Scientist: The target is the bacterial sulfur carrier protein ThiS: MRIQLNGEPRDIPEGRTLLQLLDELELAAGRVAVEHNREVIRRANLGEIALESGDVVELIHFVGGG

The starting minibinder is: MPKLYDVPEKLRKIVKEILSYAKKKLGKEYIEIYEKLEKLLIKYALKEGENFIRTAIGIVIELTQEQEEGSEEDKALLEIHKFVRSLQ

Modelled complex:
């Protein structure tokens, strides 16, 4: 299936969750802010959100510290 | 301590709009959350990142992770997120 990831199309296997997507990208859930279809997704819920074709996902990595 | 007037003029207006909306939604009861938001927004506005609005969205989302889901402060932060997302 095809999603929009940070504004670019990406093909992913059917049945992936947001948590599995982060794992595939080698991104720790604690280091990114996640929007799914313009909604905030809490880290605890990432494994419960199944991706569908046409979904819009934003992964926002801001550098804490300093 | 960096202050709002230290922020470049273009970003200063955006930061002020976010903080004004946030103050309305959080009120006095959640002043600590408001002050944390203010500090982070100023900090990242001064860092000259490529996309401040996207950074601001990320900051608000991170603050939601610190609150209990469904709490009054969580609901306020979700409204603030929608407001920030509506900015260019």
């Amino acid at each position: 299936m095809r999603i929009q990831l940070n504004g670019e199309p990406r093909d992913i296997p059917e049945g992936r969750t947001l948590l599995q997507l982060l794992d595939e990208l080698e991104l720790a859930a604690g280091r990114v802010a996640v929007e799914h279809n313009r909604e905030v997704i809490r880290r605890a819920n990432l494994g419960e959100i199944a991706l569908e074709s046409g979904d819009v996902v934003e992964l926002i990595h801001f550098v804490g510290g300093g | 301590m960096p202050k709002l007037y230290d922020v470049p003029e273009k970003l200063r207006k955006i930061v002020k709009e976010i903080l004004s909306y946030a103050k309305k939604k959080l009120g006095k009861e959640y002043i600590e959350i408001y002050e944390k938001l203010e500090k982070l927004l100023i900090k990242y506005a001064l860092k000259e990142g490529e996309n401040f609005i996207r950074t601001a969205i990320g900051i608000v989302i991170e603050l939601t992770q610190e609150q209990e889901e469904g709490s009054e402060e969580d609901k306020a932060l979700l409204e603030i997120h929608k407001f920030v997302r509506s900015l260019q």

Colleague: Every structure and binding effect we discuss is predicted by computation, not measured.

Scientist: What does E68P do, in a loop of the binder?

Colleague: The predicted effect is neutral. E68 has no lasting contact with the target, and proline only grazes target R42, so little is lost or gained. The starting design remains our template, the best design so far.

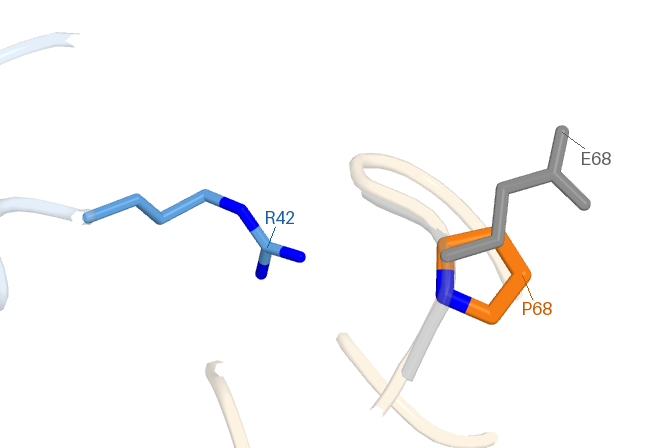
E68P near target R42, with the old side chain in gray, the new one in orange and target residues in blue. The close-ups each come from a single predicted structure, whose polar contacts are dashed; the text counts only contacts that most of the models share.

Scientist: And R54E, in the binder's third helix?

Colleague: That candidate is predicted to bind far more weakly. R54 forms a salt bridge with target E58, hydrogen-bonds to target N6 and the backbone of L59, and rests against target I60. With glutamate, the binder cannot be placed reliably at all. The likely trouble is losing that network while bringing a negative charge toward target E58.

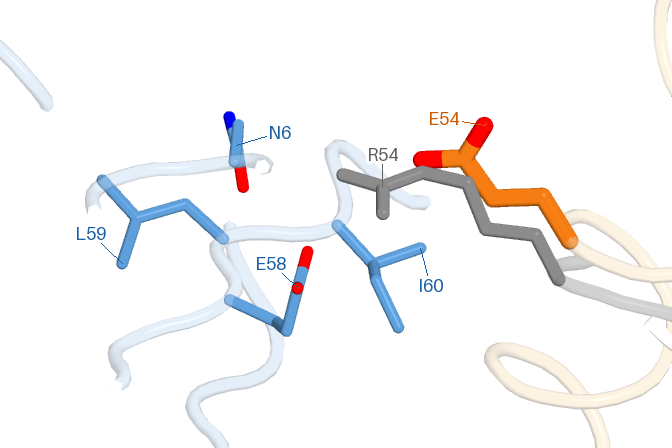
R54E with target N6, E58, L59 and I60.

Scientist: How about T55K together with T64E, both in that helix?

Colleague: The predicted effect is negative. K55 reaches target V63, where threonine had no stable partner, and E64 keeps the backbone hydrogen bond to target R42 while adding a salt bridge to it. Other contacts shift, though: binder Y44 and I59 leave target F62, and binder I61 trades target E35 for F62. That rearrangement may outweigh the gains, but neither substitution can be blamed separately.

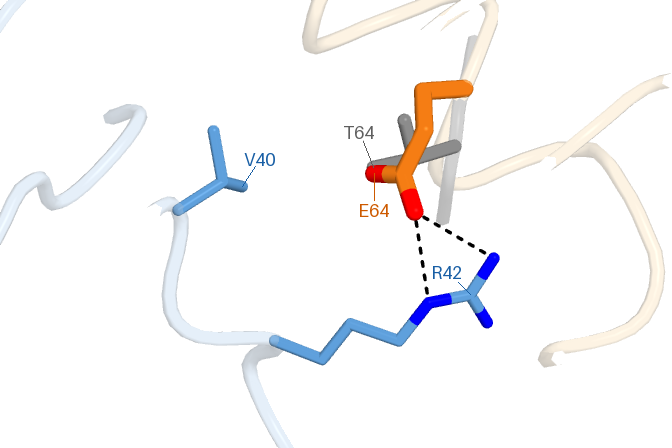
T64E with target V40 and R42.

Scientist: What if binder position 62 becomes hydrophobic, with E62I?

Colleague: It is predicted to bind more weakly. Glutamate both lies against target F62 and forms a salt bridge with target R43. Isoleucine keeps the first contact and adds target A33, but cannot pair with a charge. Binder Q65 and Q67 also lose their hydrogen bonds to target R43 and R42, suggesting that the salt bridge steadies this stretch.

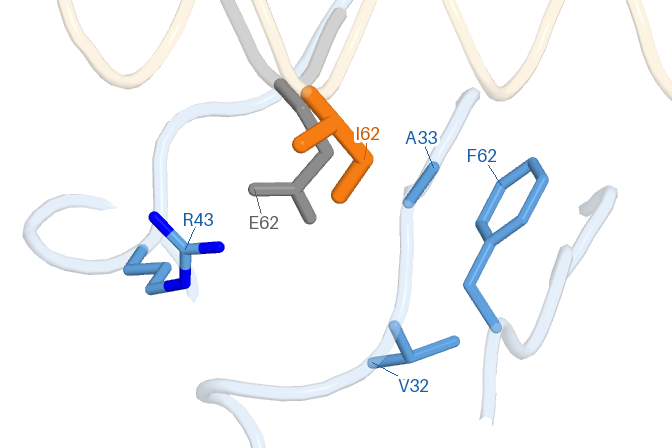
E62I with target V32, A33, R43 and F62.

Scientist: And an aromatic ring there, E62Y?

Colleague: Here the predicted effect is negative too. Tyrosine still meets target F62, but the salt bridge goes, along with binder Q65's packing against target R43 and binder Q67's backbone bond to target R42. Nonpolar contact apparently doesn't replace the charge.

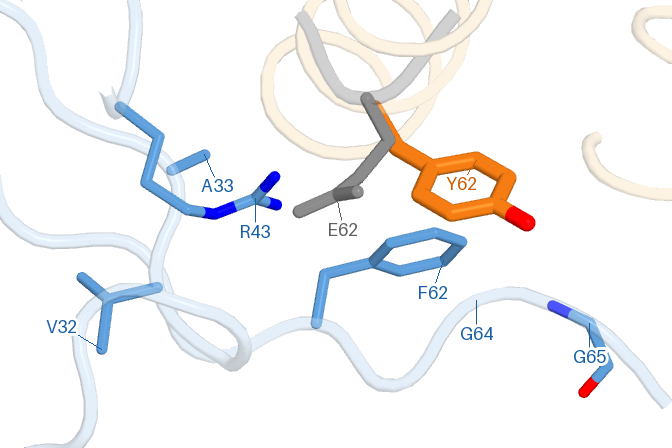
E62Y with nearby target residues, including A33, R43 and F62.

Scientist: What happens with R54P?

Colleague: The predicted effect is strongly negative, and no dependable model of the complex emerges. Proline offers none of arginine's polar links to target N6, E58 and L59, and it may distort the helix. Since glutamate fares similarly, losing the arginine is the simplest shared explanation.

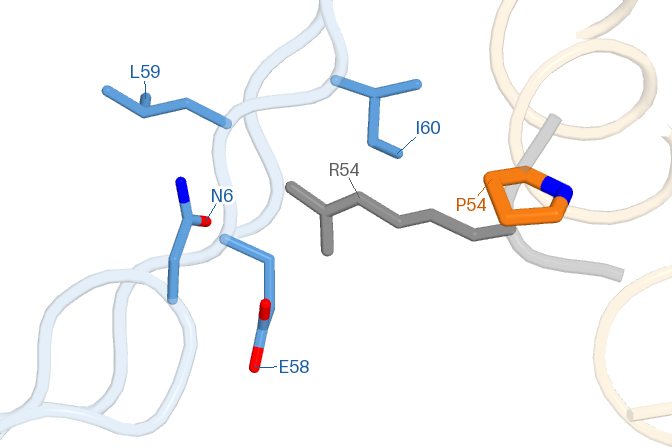
R54P with target N6, E58, L59 and I60.

Scientist: What about G58L, also in the binder's third helix?

Colleague: Much weaker binding is predicted. Glycine only skims target A33, I60 and F62, whereas leucine presses against target A33, E58, L59 and I60. Meanwhile binder R54 loses its hold on target L59 and I60, and binder Y44 loses its hydrogen bond to the target V63 backbone. Glycine probably lets the helix lie close, and leucine wedges it away.

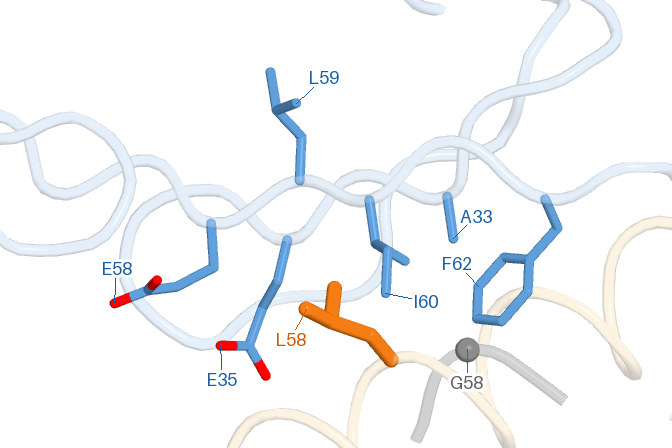
G58L with nearby target residues, including A33, E58, L59 and I60.

Scientist: How does T64I fare?

Colleague: This candidate is predicted to bind more tightly. The hydrogen bond to target R42 comes from the binder's backbone, so it survives the substitution, and isoleucine adds packing against target V40. A hydrophobic side chain plausibly suits that valine better than polar threonine does. T64I enters the template.

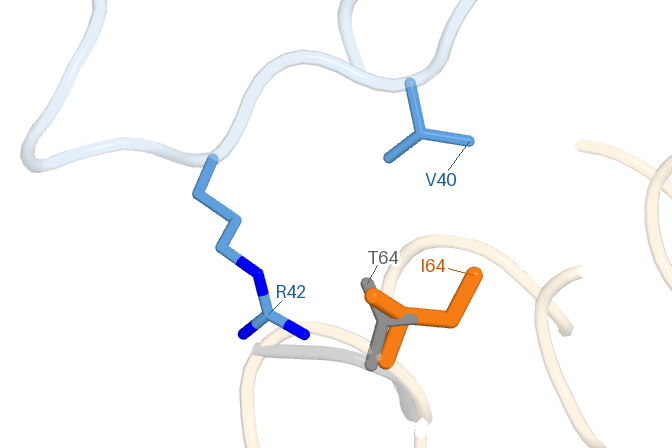
T64I with target V40 and R42.

Scientist: On that template, what do E62Y and Q65L do together?

Colleague: Their predicted effect is strongly negative. Y62 stays against target F62 but gives up the salt bridge to target R43. Q65 packs against that same arginine and hydrogen-bonds to its backbone, while leucine lies against target R42 instead. Binder Q67's backbone bond to target R42 goes too. E62Y alone cost less on the earlier template, so releasing target R43 at both positions may compound the loss.

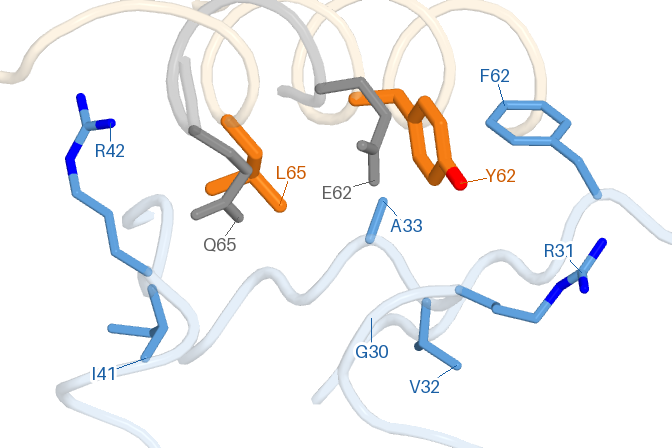
E62Y and Q65L with nearby target residues, including A33, I41, R42 and F62.

Scientist: And E68P, now in the presence of T64I?

Colleague: Predicted binding is about the same. Glutamate and proline each just brush target R42, so this loop position seems to contribute little. The template keeps E68.

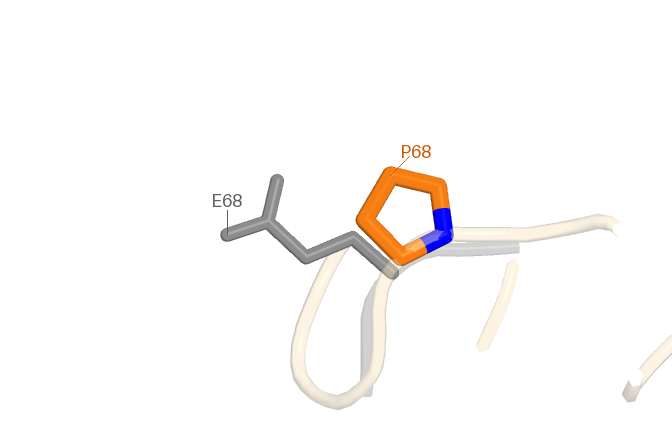
E68P, with no target residue close enough to be drawn.

Scientist: What does Y21D do in the binder's first helix?

Colleague: Its predicted effect is neutral. The chemistry changes considerably, from aromatic to acidic, but neither side chain has a sustained contact with the target. We keep the tyrosine.

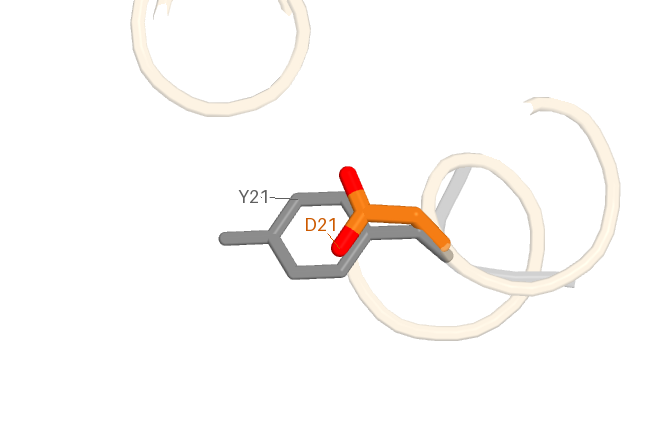
Y21D, with no target residue near enough to show.

Scientist: What about Y44N in the second helix, combined with I59V in the third?

Colleague: The predicted effect is positive, and both join the template. Before this change, Y44 only grazes target F62, G64 and G65. Asparagine settles against target V63 and hydrogen-bonds to its backbone. V59 makes firm contact with target F62, which isoleucine only brushed. Binder K43 and K47 also gain contact with target V63, and binder L40 with target G64. Smaller side chains may let the target's tail nestle closer, though the credit can't be divided between them.

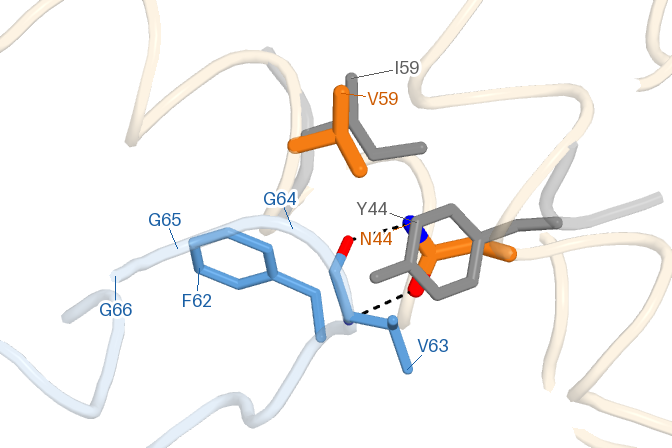
Y44N and I59V with target F62, V63, G64, G65 and G66.

Scientist: And I61L, swapping one isomer for another in the third helix?

Colleague: It is predicted to bind much more weakly. Both side chains sit against target A33, E35 and V40, and the only contact lost is binder R85's packing against target E35. That hardly explains so large a drop. Isoleucine's branching may fit this spot better, but that is an inference.

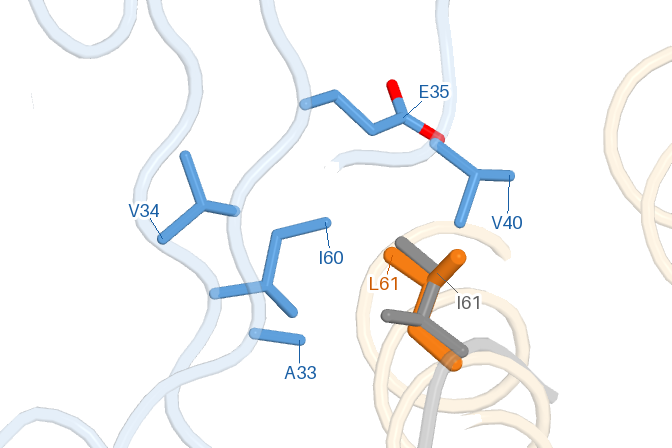
I61L with target A33, V34, E35, V40 and I60.

Scientist: What does shortening binder Q65 do, with Q65N?

Colleague: Tighter binding is predicted, so N65 goes into the template. Asparagine keeps glutamine's packing against target R43 and the hydrogen bond to its backbone, while dropping a contact with target R42. No new contact accounts for the gain. Perhaps a shorter amide makes the same bond with less flexibility to give up.

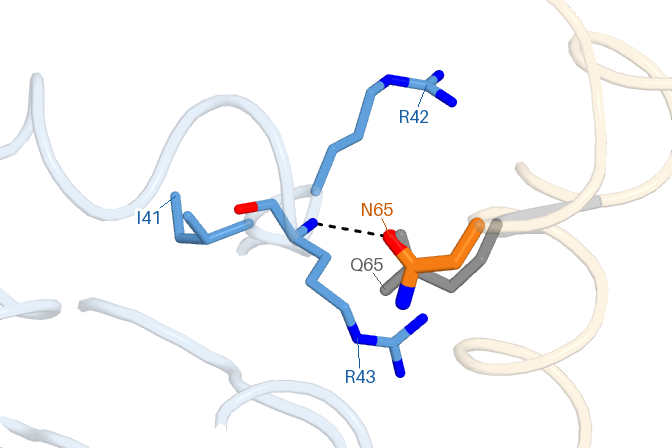
Q65N with target I41, R42 and R43.

Scientist: And from there, N65H?

Colleague: The predicted effect is negative, by a large margin. Histidine touches target R42 and R43 and hydrogen-bonds to R43 and the backbone of target I41, but it loses asparagine's bond to the R43 backbone. Leucine also lacked that bond in its paired candidate, whereas both amides make it. That particular link seems to matter more than extra contact nearby.

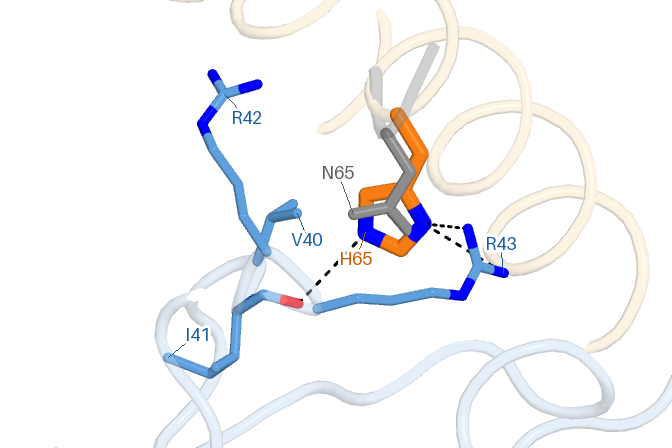
N65H with target V40, I41, R42 and R43.

Scientist: What happens with I61R and E62R together?

Colleague: The pair is predicted to bind far more weakly, and its placement on the target is too uncertain to read new contacts from. Binder I61 had fitted against target A33, E35 and V40, and binder E62 had paired with target R43 beside F62. A long charged side chain probably fits poorly in the first site, and a positive charge would be expected to repel target R43 at the second. Their shares can't be separated.

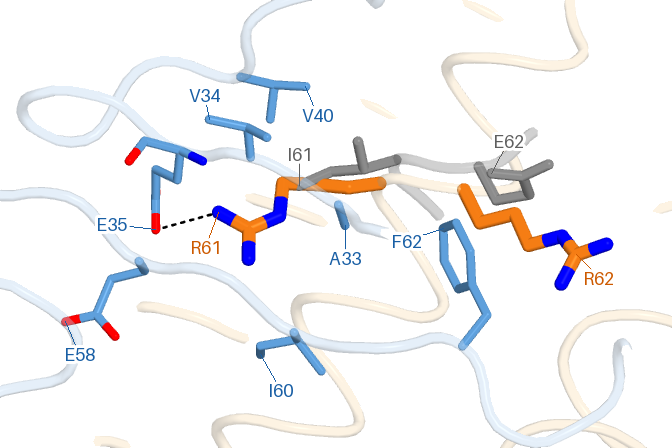
I61R and E62R with nearby target residues, including A33, E35, V40 and F62.

Scientist: How about E32N, in the binder's second helix?

Colleague: Essentially no change in binding is predicted. Neither residue engages the target in a lasting way, so removing the charge has little to act on. E32 stays.

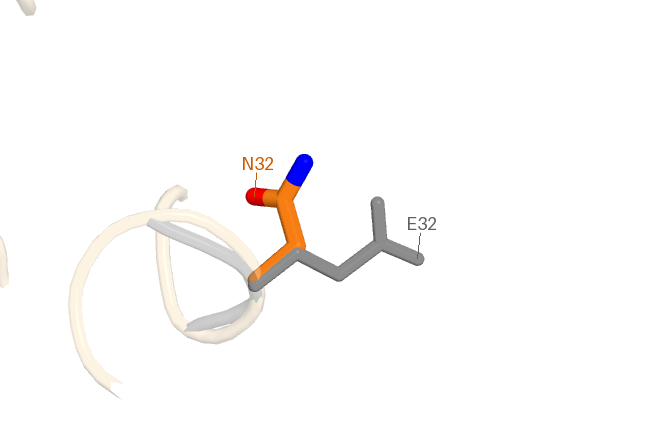
E32N, with no target residue within drawing range.

Scientist: And T55S?

Colleague: The predicted effect is neutral. In the current template, binder T55 lies against target F62, and serine does likewise. Threonine's methyl group appears dispensable, but removing it brings no advantage, so the template stands.

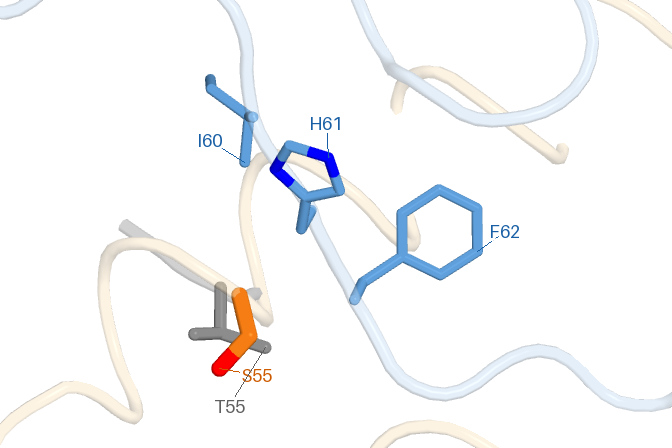
T55S with target I60, H61 and F62.

Scientist: What does D74N do in the binder's fourth helix?

Colleague: That candidate is predicted to bind about as tightly as the template. The salt bridge with target R42 becomes a hydrogen bond, and binder Q67 gains a backbone bond to the same arginine. Those links may make up for the missing charge. We retain D74.

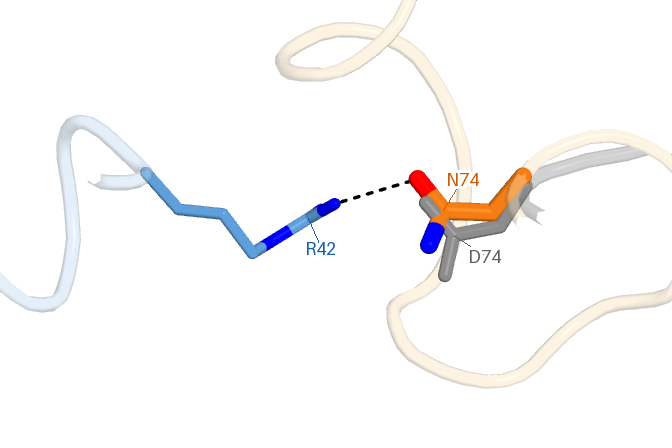
D74N with target R42.

Scientist: Which design comes out best overall?

Colleague: The template carrying Y44N, I59V, T64I and Q65N. It is predicted to bind far more tightly than the starting design, and its interface is modelled with confidence. Its sequence is: MPKLYDVPEKLRKIVKEILSYAKKKLGKEYIEIYEKLEKLLIKNALKEGENFIRTAIGVVIELINEQEEGSEEDKALLEIHKFVRSLQ

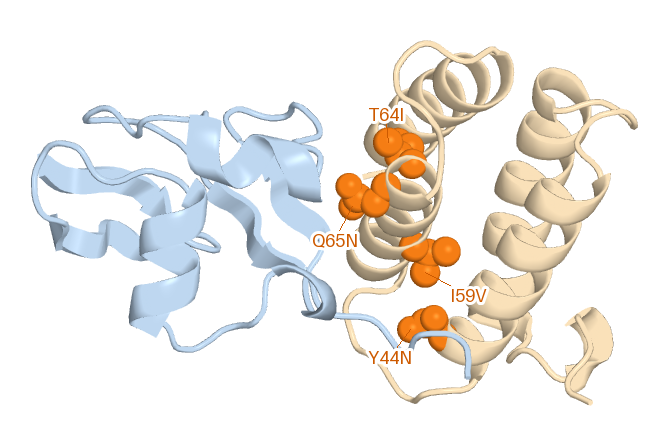
The final complex, with the target in pale blue, the binder in pale orange and side chains that differ from the start as orange spheres.

Scientist: So what does this target want from a binder?

Colleague: The predictions favor a close-fitting third helix held by specific polar links. They favor arginine at binder position 54 for target N6, E58 and L59, glutamate at 62 for target R43, and a short amide at 65 for that arginine's backbone. Between these, binder G58 leaves room, I61 fits against target A33, E35 and V40, and I64 adds hydrophobic contact with that valine. The smaller binder pair N44 and V59 suits target V63 and F62.

The fourth helix also meets the target, with binder L78 and H81 against target V40 and binder R85 paired with target E35, though no candidate varies them. Binder position 74 accepts an acid or an amide facing target R42, and positions 21, 32 and 68 tolerate the substitutions tried.

What the predictions disfavor is replacing binder R54, removing the charge at 62, putting bulk at 58, swapping isoleucine for leucine at 61, or giving up the bond from 65 to the target R43 backbone. Added contacts tend not to pay when they displace these links.